# Fitting a minibinder to a HicB-like antitoxin

How can a small helical protein match a surface where charged and oily side chains lie close together? This site, on a HicB-like antitoxin domain-containing protein from Clostridia, mixes acidic groups with methionines and aromatic rings across strands, loops and helices. Covering nonpolar surface is generally favorable, but a polar group that loses its water needs a new partner.

Target sequence: MERKSLDYYLSLKYPFKIEVLSENDGGGFFITYPDLPGCMSDGKTLEEAIAMGEDAKKAWIKARYENNMEIPEPFSSEERFNGRITLRTPKSLHKELVKAADEEGTSLNQYIIYLLSKGLKENRKYI

Starting binder, 65 residues: STEADRKFEAEVIRLLKEAQAIPKVSRRFLREAKKLTTPQERKILLEILRALVKRNKKALARRAQ

Predicted complex (target, then binder):
Amino acid sequence: MERKSLDYYLSLKYPFKIEVLSENDGGGFFITYPDLPGCMSDGKTLEEAIAMGEDAKKAWIKARYENNMEIPEPFSSEERFNGRITLRTPKSLHKELVKAADEEGTSLNQYIIYLLSKGLKENRKYI
Amino acid sequence: STEADRKFEAEVIRLLKEAQAIPKVSRRFLREAKKLTTPQERKILLEILRALVKRNKKALARRAQ
């Protein structure tokens, strides 16, 4: 099998995790990439941490590529995004959701999906 | 821990000091670094740290450009 190009790996979307450091920890943001062992950075702001993280990711991938080492691909969308969510709500919200779903003539699950989809659309308006 | 482990960890600590990382950030870096057990993974981390040391010194004066 032919080896994939450096540009192929650089184009992949690798998830990252942000840890907010408390003031007692010196403040700031720490970023790691779960699929890329040892790929990490930090920044004073969220934007800086993400930018420095992207630089670290590119350096990580390039170094492994140039050393002919395996570069793991991100988890498949089917494994990470299987559509299952575990949700716990306060009892009062649960009751309100059941009532609202009944009023709309939909299942509770369908109504929750609707609200989440709507909320994501509204959130995107402020990017 | 082995002598190779101690040398690797010392080099990580040295590079973090050169980057002027605060103690809590340094501990988080070292904790993640200890997850790497192969010489190849360790070599890559050191290359990344050296690159980040250079970029951190420049990026602190301006955004990461």
């Amino acid at each position: 099998m032919e080896r994939k190009s450096l540009d192929y790996y650089l184009s992949l979307k690798y998830p990252f995790k942000i840890e907010v450091l408390s003031e007692n920890d010196g403040g700031g943001f720490f970023i790691t990439y779960p699929d890329l062992p040892g790929c990490m950075s930090d920044g004073k702001t969220l934007e800086e941490a993400i930018a420095m993280g992207e630089d670290a990711k590119k350096a990580w991938i390039k170094a492994r590529y140039e050393n002919n080492m395996e570069i793991p691909e991100p988890f498949s969308s089917e494994e990470r995004f299987n559509g299952r969510i575990t949700l716990r709500t306060p009892k009062s919200l649960h009751k309100e959701l059941v009532k609202a779903a009944d009023e709309e003539g939909t299942s509770l699950n369908q109504y929750i999906i609707y609200l989440l989809s709507k909320g994501l659309k509204e959130n995107r308006k402020y990017i | 821990s082995t002598e190779a482990d101690r040398k690797f960890e010392a080099e990580v600590i040295r590079l973090l000091k050169e980057a002027q990382a605060i103690p809590k950030v340094s501990r988080r870096f070292l904790r993640e670094a200890k997850k790497l057990t192969t010489p190849q993974e360790r070599k890559i981390l050191l290359e990344i740290l050296r690159a980040l040391v250079k970029r951190n010194k420049k990026a602190l004066a301006r955004r990461a450009q």

Every structure here is predicted, and every outcome is computed from the modelled interface rather than measured. Each candidate changes the incumbent, the best design so far, and is compared with it. Residues belong to the binder unless marked as the target's.

## Helix 3 and the loop before helix 2

What does L52F do in helix 3? Predicted binding stays about the same, so the starting design remains the incumbent. Leucine only grazes target S41 and M52, and phenylalanine similarly brushes target S41 and D42. The larger ring apparently finds little extra surface to cover.

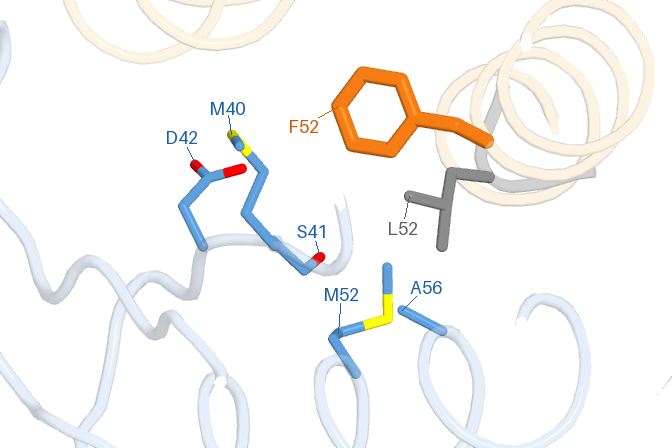
L52F near target S41, D42 and M52, with the old side chain gray, the new one orange and target residues blue. These views use one predicted model apiece and draw its polar contacts as dashes; only those that persist from model to model count as bonds in the text.

How does the loop change I22T fare? Predicted affinity is essentially unchanged, and I22 stays. Isoleucine rests against target G26, whereas the smaller, polar threonine just reaches target D25. Added contact between R28 and target E19 may offset the lost packing.

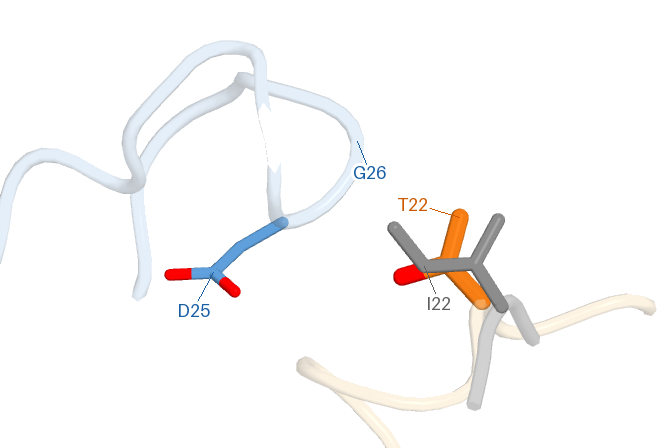
I22T beside target D25 and G26.

## Helix 2 and the target's strands

What happens when R28S and F29Y in helix 2 join L52F? This candidate is predicted to bind more tightly and becomes the incumbent. Serine gives up arginine's salt bridge to target E19 but still meets target F30. Tyrosine preserves the ring's contacts with target F30, M40 and S41 and adds hydrogen bonds to target D42, including its backbone. F52 only skims target M52. Elsewhere, V25 reaches target L21, and R31 takes over the bridge to target E19. The new hydroxyl plausibly contributes, but this candidate cannot separate the three changes.

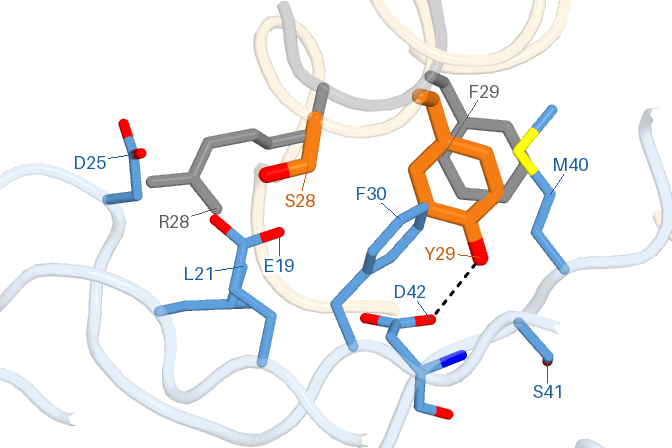
F29Y and R28S with target E19, F30, M40, S41 and D42.

What comes of combining V25Y, E32A and A33Y in helix 2? They are expected to hurt greatly and are dropped. In the incumbent, V25 lies against target L21 and D42, E32 against target F30, T32 and M40, and A33 just within reach of target M40. The candidate cannot be placed reliably on the target. Two new rings may crowd this face while alanine removes packing, though no single change can be blamed.

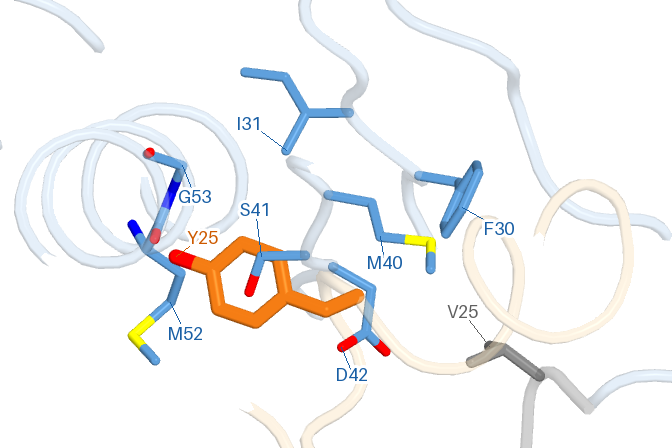
V25Y, with the variant laid onto the earlier design's pose, near target F30, M40 and D42.

## Helix 3 and the region around target M69

What is the effect of Q40R, early in helix 3? Predicted affinity increases, and R40 is carried forward. Like glutamine, arginine lies against target M69, but it also donates a hydrogen bond to the backbone of target N67. Its length probably lets it do both jobs. Meanwhile, E32 trades target F30 for packing and a backbone hydrogen bond at target G38, and I44 loses contact with target A63.

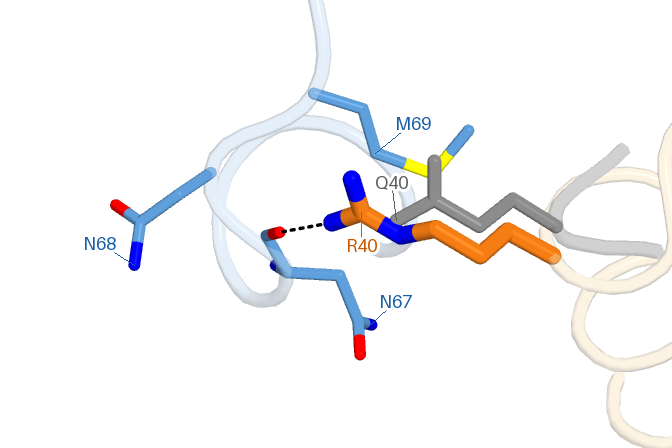
Q40R beside target N67, N68 and M69.

And I44A, one turn along the helix? Predicted binding is weaker, so the incumbent stands. Isoleucine sits against target N67 and M69, while alanine makes only glancing contact with target R64 and M69. In this pose, a methyl group seems too short to fill the space.

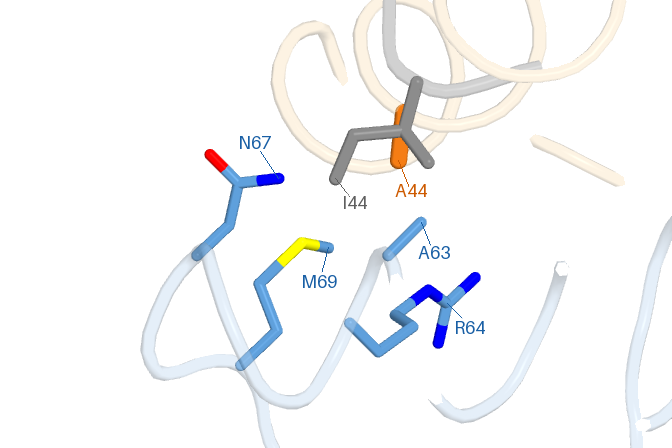
I44A with target A63, R64, N67 and M69.

## The two contact helices and their connecting loop

How does S28K play out in helix 2? It is predicted to bind much more weakly, and serine stays. Lysine keeps the contact with target F30 and forms a salt bridge to target E19. However, the binder shifts, and Y29 loses its packing against target F30 and S41 and a hydrogen bond to target D42. Those losses appear to outweigh the gains, even with K24 also pairing with target E19.

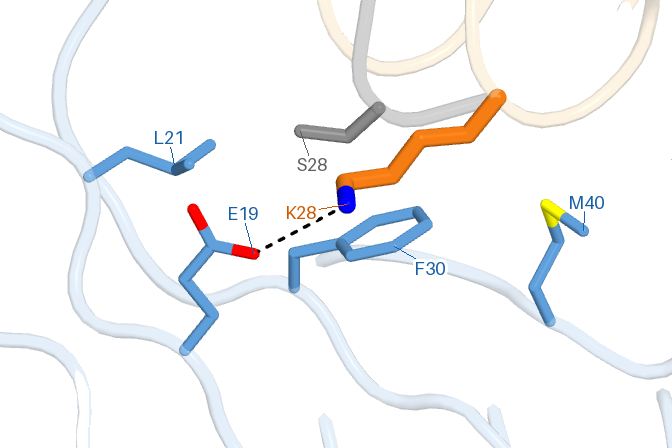
S28K among target E19, L21, F30 and M40.

What does F52A do in helix 3? It is expected to hurt and is not kept. Phenylalanine has only a light contact with target M52, and alanine has no lasting one. Since leucine and phenylalanine performed alike, hydrophobic bulk may be what matters, perhaps by supporting the binder's own fold.

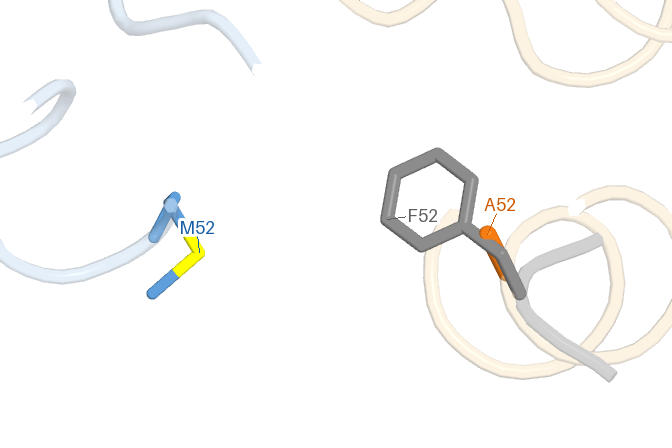
F52A beside target M52.

How about E41L, also in helix 3? Predicted affinity decreases sharply, leaving the incumbent in place. Glutamate lies along target R64 and forms a salt bridge with it. Leucine cannot balance that positive charge, which may explain why no dependable bound arrangement emerges.

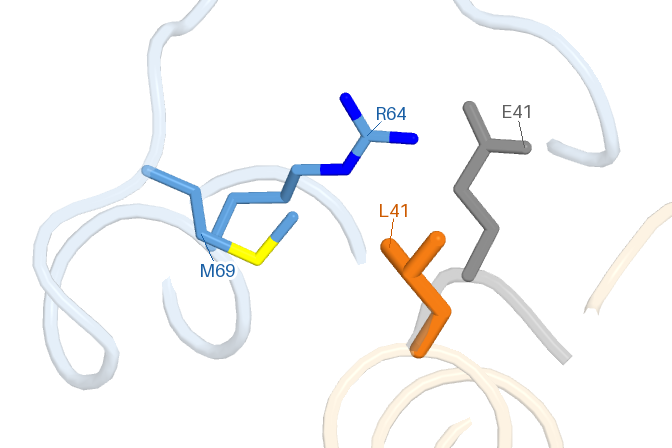
E41L with target R64 and M69.

What follows from L36F in the connecting loop? Predicted binding is far weaker, and the change is discarded. Leucine nestles against target P37 and G38, whereas the candidate's placement is uncertain. A broad, rigid ring may not fit so close to the backbone of the target's loop.

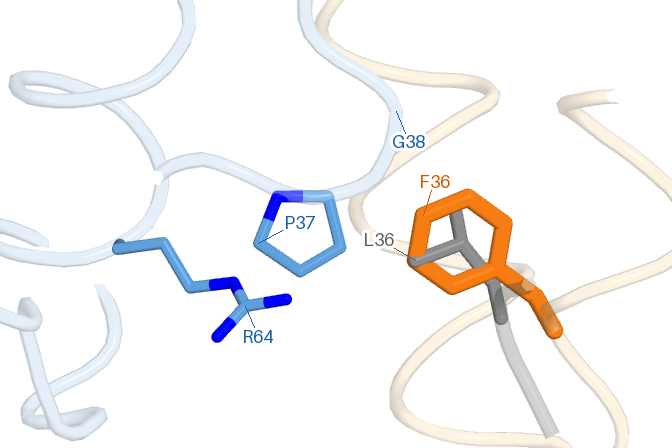
L36F near target P37, G38 and R64.

What do K24D in helix 2 and E41L and I48R in helix 3 do together? The candidate is predicted to bind far more weakly and is set aside. It yields no trustworthy pose, so only the old contacts offer clues. K24D puts an acid where lysine met target D25, E41L removes the bridge to target R64, and I48R brings charge to nonpolar target A59 and A63. E41L was very damaging alone, so the other two cannot be judged.

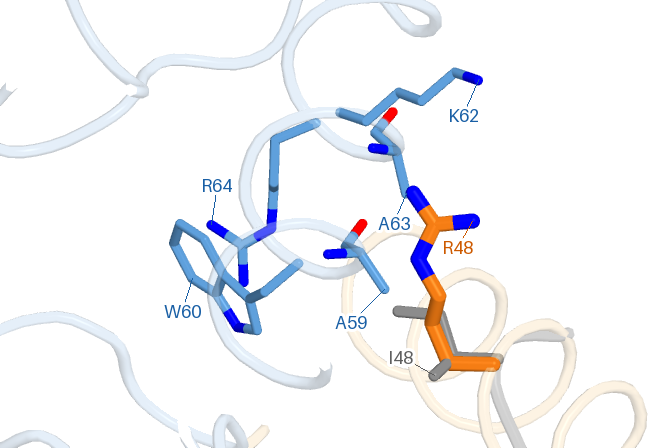
I48R, with the variant laid onto the earlier design's pose, near target A59, W60 and A63.

What does Y29F do in helix 2? It is expected to hurt badly, so tyrosine remains. The change removes only the hydroxyl from a residue that hydrogen-bonds to target D42, yet the binder no longer docks convincingly. This suggests that the incumbent relies on that polar anchor. The starting design did dock with phenylalanine, so the dependence probably reflects the surrounding sequence.

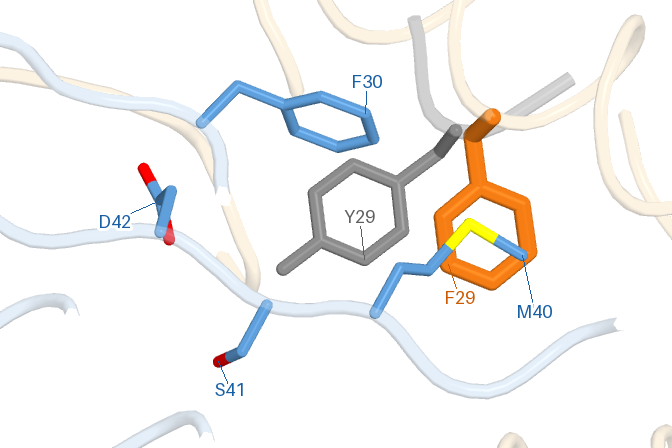
Y29F with target F30, M40, S41 and D42.

How does the connecting loop respond to L36V? Predicted affinity holds about level, and the incumbent keeps leucine. Valine retains target P37 but loses target G38. Elsewhere, E41 gains target M69 and I44 gains target A63, while L45 leaves target M40. Position 36 seems to accept a smaller aliphatic group more readily than an aromatic one.

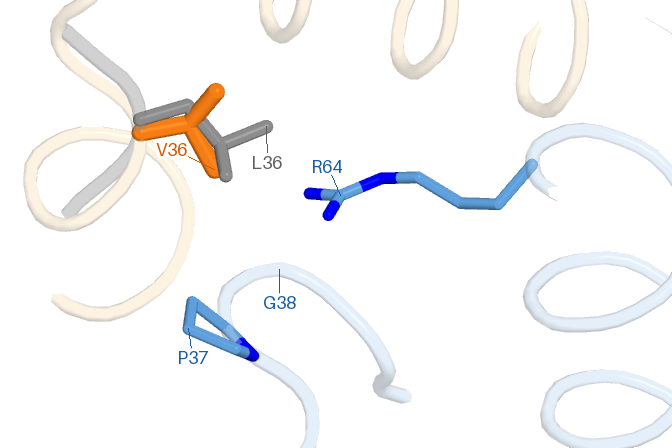
L36V near target P37, G38 and R64.

## Along helices 2 and 3

What happens with the charge reversal R31E in helix 2? Predicted binding is much stronger, making this the new incumbent. Arginine's salt bridge to target E19 disappears, and glutamate finds no stable partner on the target. The binder moves instead: I22 meets target D42, P23 meets target D25, and K24 meets target L21. Both S28 and Y29 leave target F30, and Y29 also leaves target S41. Removing a positive charge and adding a negative one near this acidic surface may favor a better overall fit, but the contacts of residue 31 do not explain the gain.

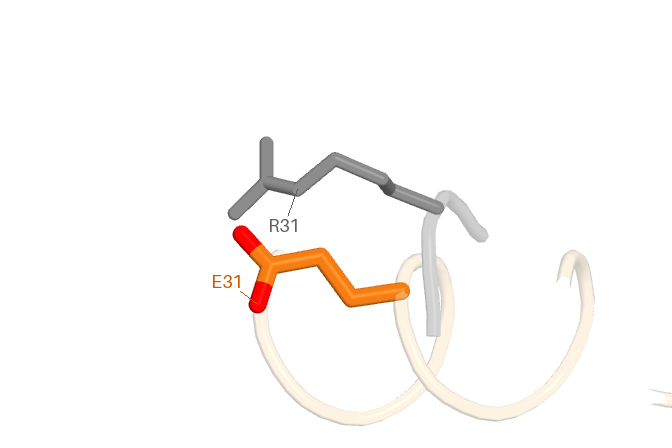
R31E, with the old binder laid onto the new pose.

What does I44A in helix 3 do in this incumbent? Predicted affinity increases, and alanine is carried forward. Isoleucine here contacts target A63, R64, N67 and M69, of which alanine keeps A63 and M69. Its neighbors gain contacts: R40 with target N67, E41 with target M69, and I48 with target A63. The same change was expected to hurt earlier. In the shifted pose, a small side chain may let the helix settle closer instead of leaving a gap.

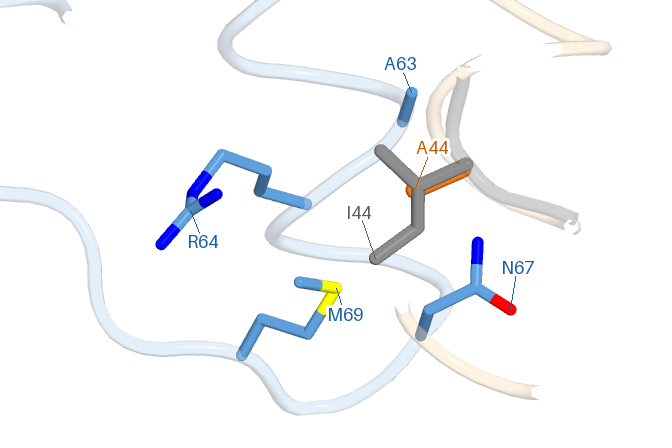
I44A beside target A63, R64, N67 and M69.

How does P23K fare at the start of helix 2? Predicted affinity decreases steeply, and proline is retained. Proline rests against target D25, while the lysine candidate has no well-defined bound position. Although lysine could attract that acid, proline's rigidity may matter more by shaping the entry into the helix.

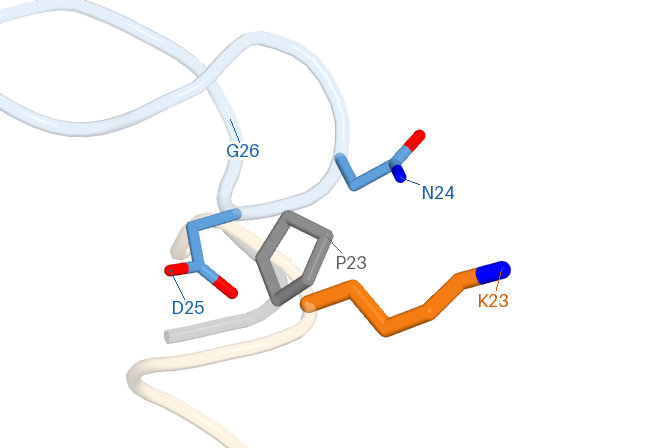
P23K, with the variant laid onto the earlier design's pose, near target N24, D25 and G26.

## The whole interface

The best design carries R28S, F29Y, R31E, Q40R, I44A and L52F. It is predicted to bind far more tightly than the start, and its interface is modelled with confidence.

Final sequence: STEADRKFEAEVIRLLKEAQAIPKVSRSYLEEAKKLTTPRERKALLEILRAFVKRNKKALARRAQ

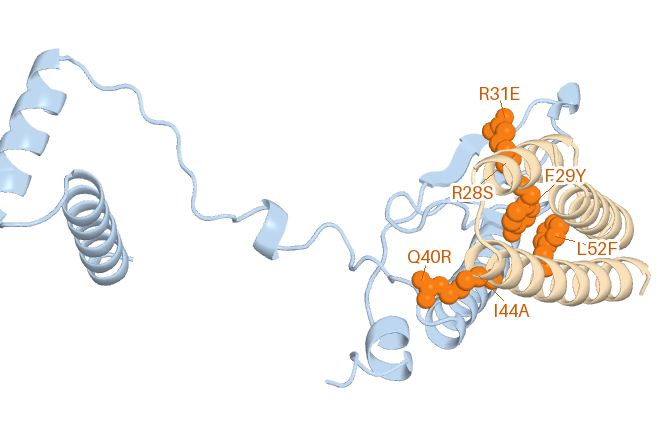
The final complex, with the target pale blue, the binder pale orange and side chains that differ from the start as orange spheres.

In and around helix 2, the predictions favor proline at 23, serine over lysine at 28, glutamate over arginine at 31, and tyrosine at 29, which in the final pose hydrogen-bonds to the backbone of target M40. I22, K24 and V25 supply packing, and R27 pairs with target D25.

Along helix 3, they favor arginine at 40, now bonded to the backbone of target N68, glutamate at 41 and a bulky hydrophobic residue at 52. I48 covers target W60 and A63, while R55 and R63 form salt bridges with target D55 and E48, respectively. Alanine at 44 is favored only after the shift that accompanies R31E.

The predictions argue against phenylalanine at 36, leucine at 41, lysine at 23 or 28, and removing the hydroxyl at 29. They also favor judging each salt bridge by its effect on the whole pose: adding one to target E19 accompanies much weaker predicted binding, while giving one up accompanies a large predicted gain.